The target is an ASCH domain-containing protein from Fusarium.

Target sequence: MAPSSNSAPARSSTDVLLAIKQQHLANIISREKNHEYRKYRLKDGVSRLWLYETGDGGGSSSITHIAIIPPNTRHEPGSVPTEPPGIGNEDFNAGRKESKYGYPILELYELMNPVTLDEMKTRWGMGGAPMGRQYVRSDLWEDRWGEREEERAEKVNKVF

Starting binder sequence: QNPLDGDDELLRLLRQQIQEMGEQAANPREMRNYRRNVNESEILLLANEYEAMDTEELSEEDRRALRRAIRALRAALREIRAAR

Computed backbone of the complex, before any changes:
Amino acid sequence: MAPSSNSAPARSSTDVLLAIKQQHLANIISREKNHEYRKYRLKDGVSRLWLYETGDGGGSSSITHIAIIPPNTRHEPGSVPTEPPGIGNEDFNAGRKESKYGYPILELYELMNPVTLDEMKTRWGMGGAPMGRQYVRSDLWEDRWGEREEERAEKVNKVF
Amino acid sequence: QNPLDGDDELLRLLRQQIQEMGEQAANPREMRNYRRNVNESEILLLANEYEAMDTEELSEEDRRALRRAIRALRAALREIRAAR
């Protein structure tokens, strides 16, 4: 057995990939949507959502943005603040959404080089729009985000 | 960066993801919502990825959840193709 073969592609414990509709992503960019809502609870410590814009309706079929969320805020229905208002917040608090958890979006970054579906397949071993959350491979994380701020300035643009 | 430590943690996270996929696949409303958001090629590529997944270290419970997800994706493909 190769020792340290376990050091081959690892995954970031802080970053998850999620699929999102083009319109919902546009609403995040405009800040009309200020929370992301899901049925699953993200593990405490997860603080970055890598957003794959799905292709139906003319979306890019690419990972295009990274959203920053608090590492330990996992709102349940009724706990999202009424101010500022945001798309979906009232419905979530009233229990009208199937989602069980809400994640405040604190910052948004746009990838200078989106990760296309073809690149996901050929370079990162990924098949398509995930059906839930998927922890981001550490090598993709280094390639598109990076540990140091100086490195990130060449990889992402801060949207807000 | 803080990569996930050890094979056991990676396996645990993979198993959790598989169970969540199986639950989503078992819910017709969630599958309809998924289908509305993605196109045929996205569904095909994801189904191929799941079918190629190494299942050696997965429990039978996890393998069943994975098979549910694969079946749901393939059914979605058939429906899209039949509607043309």
């Amino acid at each position: 057995m190769a020792p340290s073969s376990n050091s081959a592609p690892a995954r970031s414990s802080t970053d998850v990939l999620l699929a999102i509709k083009q319109q919902h992503l546009a609403n995040i960019i405009s800040r009309e949507k200020n929370h992301e809502y899901r049925k699953y609870r993200l593990k405490d410590g997860v603080s970055r959502l890598w957003l794959y814009e799905t292709g139906d309706g003319g979306g890019s079929s690419s990972i295009t943005h990274i959203a920053i969320i608090p590492p330990n805020t996992r709102h349940e229905p009724g706990s999202v603040p009424t101010e500022p208002p945001g798309i979906g917040n009232e419905d979530f608090n009233a229990g009208r959404k199937e989602s069980k958890y809400g994640y405040p979006i604190l910052e948004l970054y746009e990838l200078m080089n989106p990760v296309t579906l073809d690149e996901m397949k050929t370079r990162w071993g990924m098949g398509g729009a995930p059906m839930g959350r998927q922890y981001v491979r550490s090598d993709l994380w280094e390639d598109r985000w990076g540990e140091r701020e100086e490195e990130r300035a060449e990889k992402v643009n801060k949207v807000f | 960066q803080n990569p996930l430590d050890g094979d056991d943690e990676l396996l645990r996270l993979l198993r959790q993801q598989i169970q969540e996929m199986g639950e989503q696949a078992a819910n017709p409303r969630e599958m309809r919502n998924y289908r509305r958001n993605v196109n045929e090629s996205e569904i095909l590529l994801l189904a191929n990825e799941y079918e190629a997944m190494d299942t050696e270290e997965l429990s039978e419970e996890d393998r069943r959840a994975l098979r549910r997800a694969i079946r749901a994706l393939r059914a979605a493909l058939r429906e899209i193709r039949a509607a043309r």

All structures and binding effects described here are computed predictions, not experimental measurements.

The Q17M variant is predicted to underperform the starting design, which remains the running best. Q17, in binder helix 1, hydrogen-bonds to the backbone of target Y135. Methionine lacks the amide for that bond, a possible cause, but the variant cannot be placed reliably on the target.

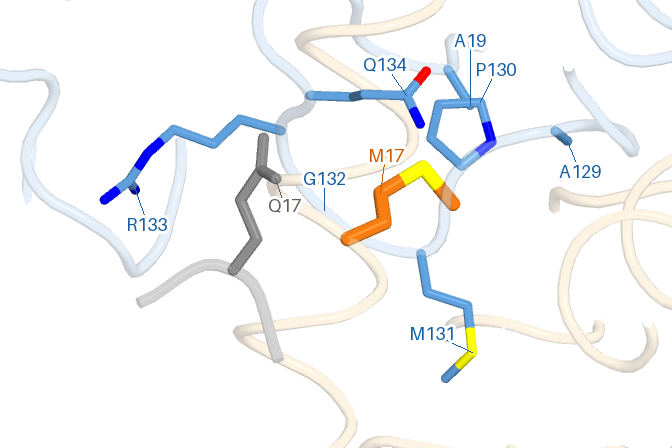
Q17M overlaid on the earlier pose near target A129 to Q134, with the old side chain gray, the new one orange and target residues blue. The close-ups each come from a single predicted structure, whose polar contacts are dashed; the description keeps to bonds found in a majority of the models.

With N37Y, predicted binding comes out about equal to the running best, which is retained. This helix 2 residue bonds to target T54 and D56 through its backbone, which may explain the tolerance. Tyrosine keeps those bonds and the contact with target K21, and also leans on T54.

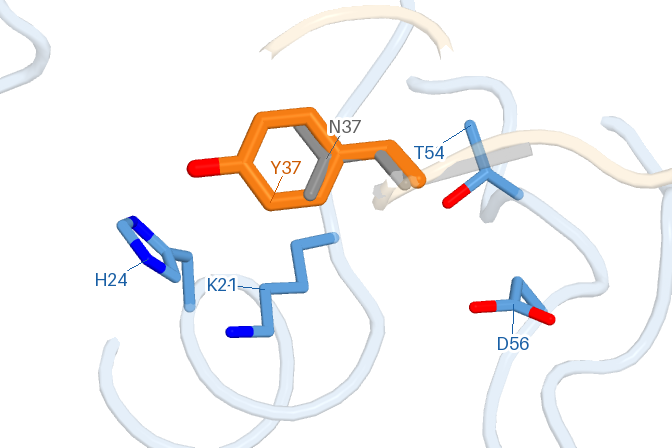
N37Y beside target K21, H24, T54 and D56.

If Y34V and L46K are engineered into the binder, it is expected to be a far looser partner. Y34 in helix 2 and L46 in helix 3 both lie against target M131, and Y34 hydrogen-bonds to the backbone of target A129. No reliable pose emerges; losing the tyrosine, placing a charge beside methionine, or both could be responsible.

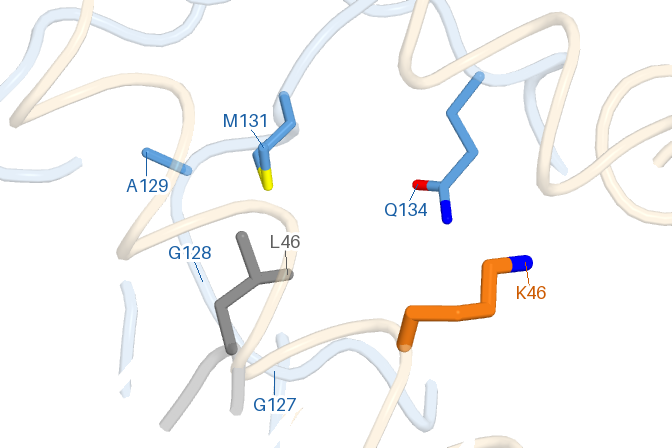
L46K overlaid on the earlier pose, near target G127, G128, A129 and M131.

If the binder undergoes Q16E and E56S, its complex is predicted to form more readily, and both mutations are carried forward. In helix 1, Q16 only grazes target R133, whereas the negatively charged E16 forms a salt bridge with it. Loop position 56 has no lasting target contact either way. Charge pairing is a plausible explanation, though neither mutation is tested alone.

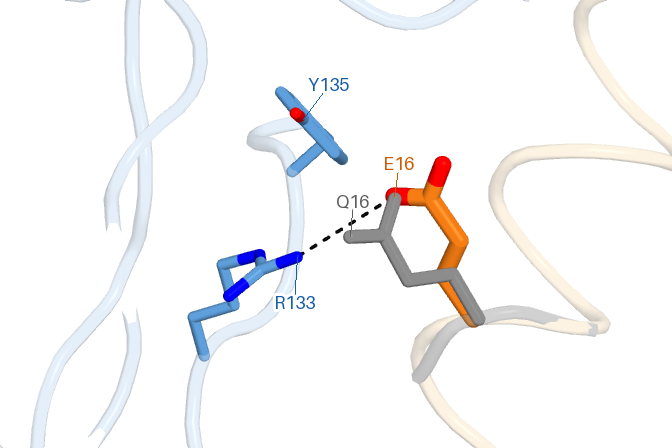
Q16E beside target R133 and Y135.

With E42R, the binder's predicted affinity falls sharply. E42, in helix 3, hydrogen-bonds to target Y52, S61 and the G55 backbone. The variant has no dependable pose, but a long, positive arginine probably cannot replace a carboxylate as the acceptor in this network.

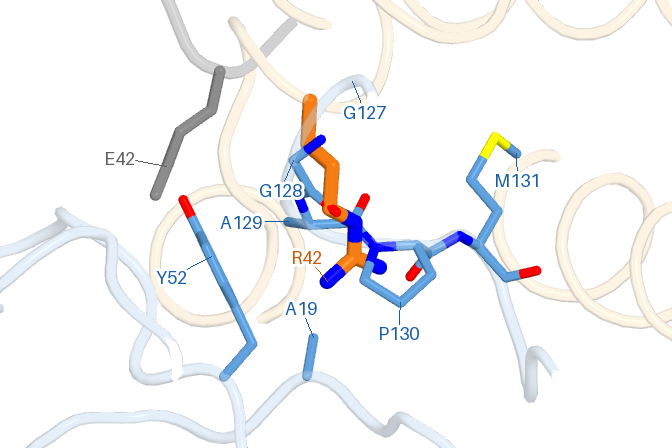
E42R overlaid on the earlier pose, near target Y52 and G127 to M131.

With L10Q introduced, computed affinity rises greatly, and this variant becomes the running best. L10, in helix 1, rests against target R11. Glutamine keeps that contact, reaches target A10 and hydrogen-bonds to the R11 backbone, which a leucine side chain cannot do. Binder L13 also gains contact with target S13, and binder E16 bonds to target Y135, suggesting a better-seated helix.

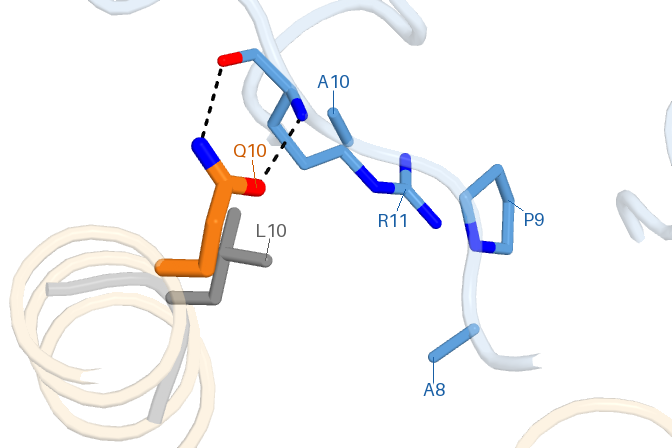
L10Q beside target A8, P9, A10 and R11.

The variant combining E30N, E42D and Y50A is predicted to underperform the running best by a wide margin. Asparagine removes the charge that pairs binder E30 with target K39, aspartate shortens the reach of position 42, and alanine removes a helix 3 tyrosine that touches target M131 and bonds to its backbone. The new pose is uncertain, and any of these changes could matter.

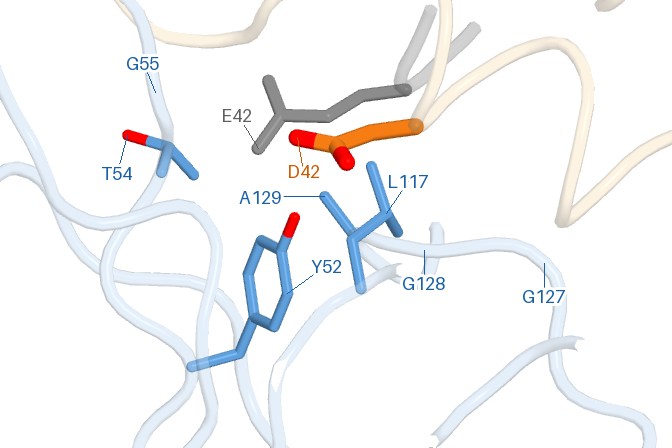
E42D overlaid on the earlier pose, near target Y52, T54, G55 and A129.

With E49D, modelled binding comes out weaker than for the running best. Both acids at this helix 3 position touch target M126 and G127 and bond to the G127 backbone. However, binder L46 trades target A129 for M131, and binder Y50 loses its bond to the M131 backbone. The shorter side chain may hold its contacts at its neighbours' expense.

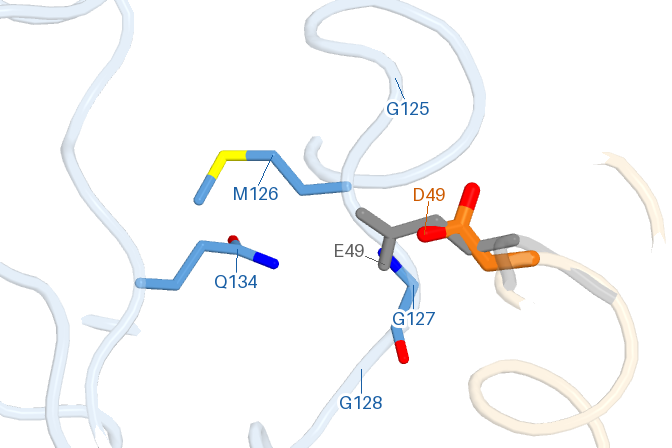
E49D beside target G125 to G128 and Q134.

If R36L is engineered into helix 2, the binder is expected to be an essentially unchanged partner, and the mutation is not kept. Arginine and leucine both merely brush target D56, so the charge appears to contribute little.

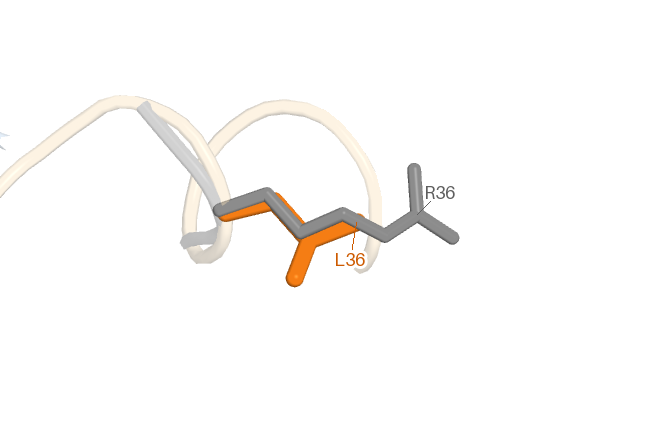
R36L, with no target residue near enough to be drawn.

If the binder undergoes Q17M, Q24F and L46A, its complex is predicted to form about as readily, leaving the running best unchanged. M17 gives up the bond to target Y135 but reaches target R11. F24, in helix 1, lies against target M131 and G132 without glutamine's bond to the G132 backbone. A46 loses leucine's close contacts with target A129 and P130. Gains elsewhere, including a bond from binder Y50 to target Q134, may offset the losses.

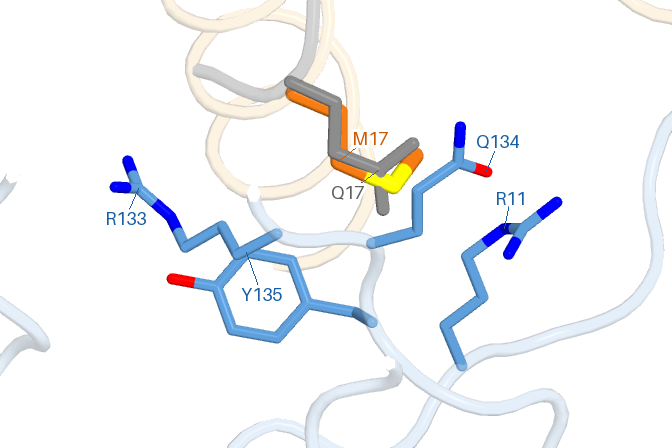
Q17M beside target R11, R133, Q134 and Y135.

With A25V and Y50V, predicted affinity falls. V25, in helix 1, meets target M131 more fully than alanine does, but V50 loses both tyrosine's contact with M131 and its bond to that backbone. Binder L46 and L73 also lose contacts. The added nonpolar contact seems too little to compensate, though the two effects are not separated.

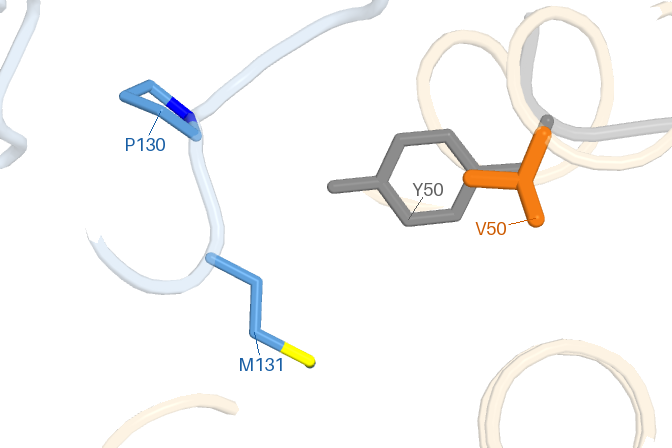
Y50V beside target P130 and M131.

With Q17M, L46A and E49Q introduced, computed affinity rises, and all three are carried forward. M17 again exchanges its hydrogen bond for contact with target R11, while the small A46 sits against target G128 instead of A129 and P130. Q49 keeps glutamate's bond to the target G127 backbone, perhaps sparing the cost of burying a charge. Binder M21 also gains contact with target M131. The earlier variant containing Q17M and L46A differs at both 24 and 49, so E49Q cannot take sole credit.

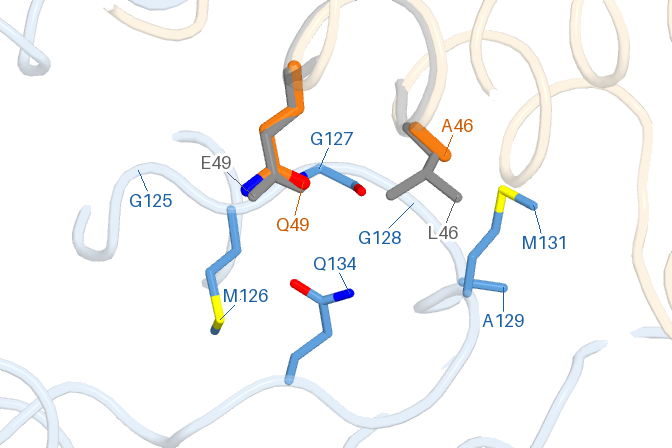
E49Q and L46A beside target G125 to A129, M131 and Q134.

The variant with L4K, R36Y and Y50H is predicted to underperform the running best. Binder loop residue 4 loses only marginal contacts, and residue 36 still just skims target D56. H50, shorter than tyrosine, no longer engages target M131, and binder E42, A46 and Q49 lose interactions along target G127 to A129. This suggests a loosened helix 3, without isolating the cause.

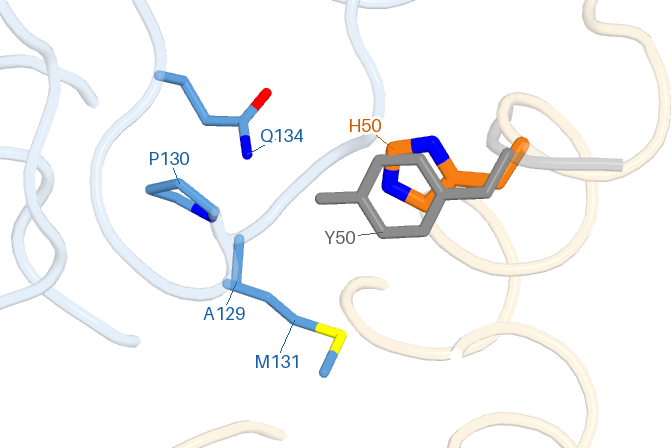
Y50H beside target A129, P130, M131 and Q134.

With N39D and L73A, predicted binding comes out weaker than for the running best. Binder loop residue 39 makes only glancing contacts before and after, though aspartate brings a like charge near target D56. In helix 4, A73 loses leucine's contact with target M131, and binder A69 also parts from it. Repulsion or poorer cover of the methionine could each contribute.

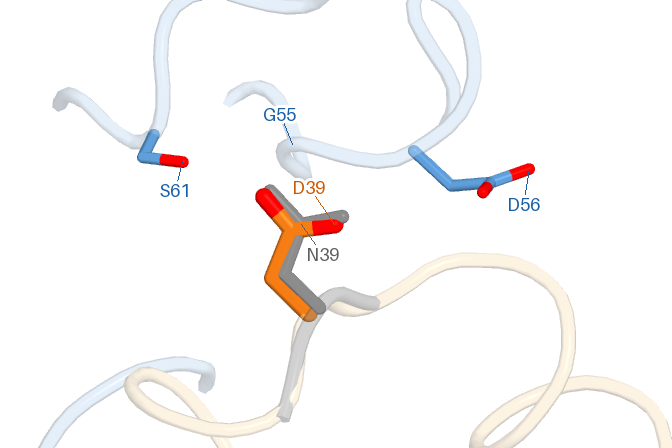
N39D beside target G55, D56 and S61.

If M17I is engineered into the binder, it is expected to be a looser partner. Isoleucine still meets target Q134 and Y135 but not R11, and binder L13 loses contact with target R11 and S13. The shorter, branched side chain probably fits less well than flexible methionine.

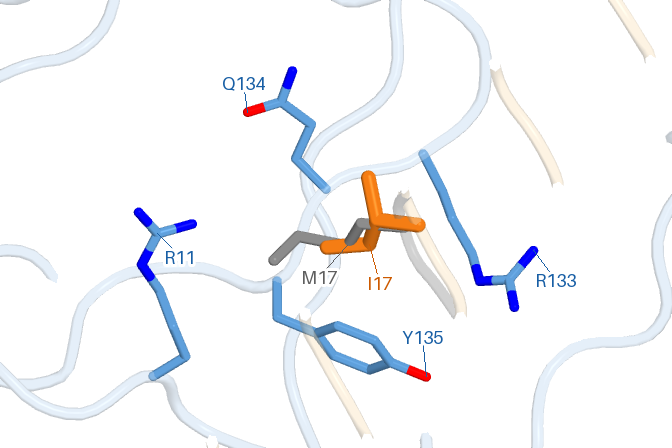
M17I beside target R11, R133, Q134 and Y135.

If the binder undergoes R29N, its complex is predicted to form about as readily, and the running best stands. R29, in helix 2, forms a salt bridge with target E98, which asparagine scarcely reaches. Either the bridge adds little, or a new bond from binder Q49 to the target G125 backbone helps compensate.

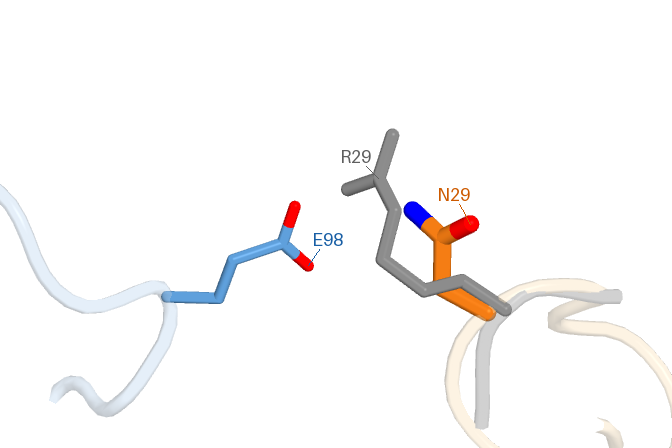
R29N beside target E98.

With E16D, E20R and E30N, modelled affinity falls steeply. The three binder glutamates pair with target K43, R133 and K39, respectively. None of their replacements holds a stable contact, and the binder shifts position. Lost charge pairing is a likely cause, possibly compounded by repulsion between binder R20 and target R133.

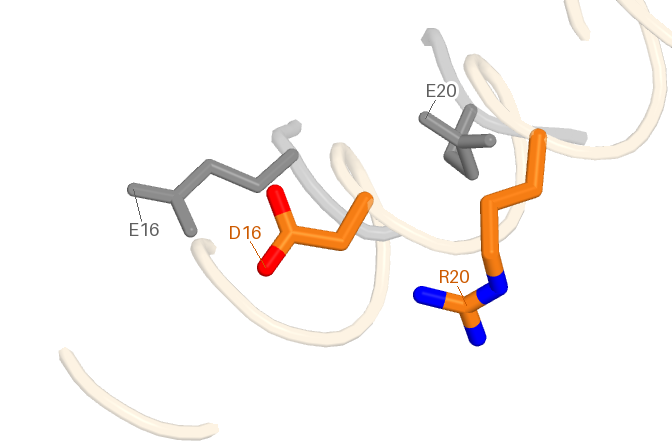
E16D and E20R, with the old binder overlaid on the new pose and no target residue near enough to be drawn.

With E9Y, M17Y and Y50M introduced, predicted affinity drops far below that of the running best. In helix 1, Y9 gains a hydrogen bond to target S13, while Y17 bonds to target Q134 but leaves R11 and Y135. M50 touches target M131 without tyrosine's hydrogen bond, and binder Q49 loses its bond to target G127. The new bonds apparently do not repay these losses.

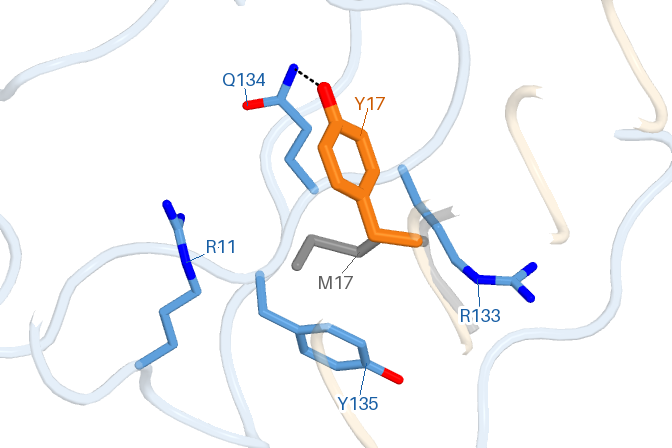
M17Y beside target R11, R133, Q134 and Y135.

The best design overall carries L10Q, Q16E, Q17M, L46A, E49Q and E56S. Its interface is modelled with confidence, and it is predicted to bind far better than the start.

Final sequence: QNPLDGDDEQLRLLREMIQEMGEQAANPREMRNYRRNVNESEILLAANQYEAMDTSELSEEDRRALRRAIRALRAALREIRAAR

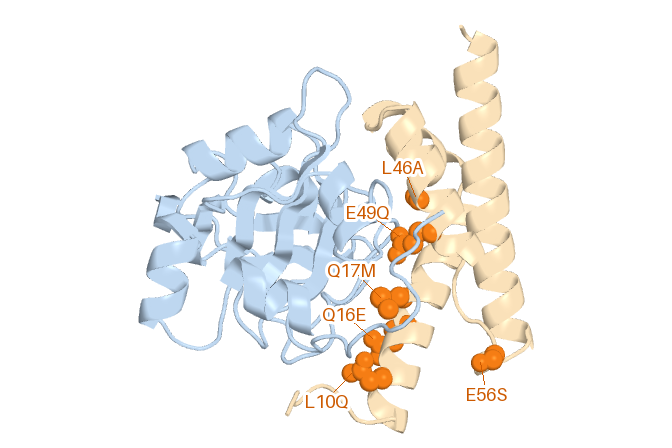
The final complex, with the target pale blue, the binder pale orange and side chains that differ from the start as orange spheres.

The predictions favor a binder that hydrogen-bonds to the target's backbone: Q10 to target R11, Y34 to target A129, Q49 to target G127 and Y50 to target M131. They favor glutamate at 42 for the polar site around target Y52 and S61, and at 16, 20 and 30 opposite the target's basic residues. Target M131 is best surrounded by nonpolar and aromatic side chains, including binder M21, M31, Y34, Y50 and L73. Binder M17 and A46 are favored in combination with Q49, although Q17M alone is unfavorable in the starting design. Positions 29, 36 and 37 tolerate the single mutations tried. The predictions argue against arginine at 42, aspartate at 49 and isoleucine at 17 and, from combined mutations only, against replacing Y34 or Y50, placing lysine at 46, trimming L73 or disrupting the glutamate salt bridges.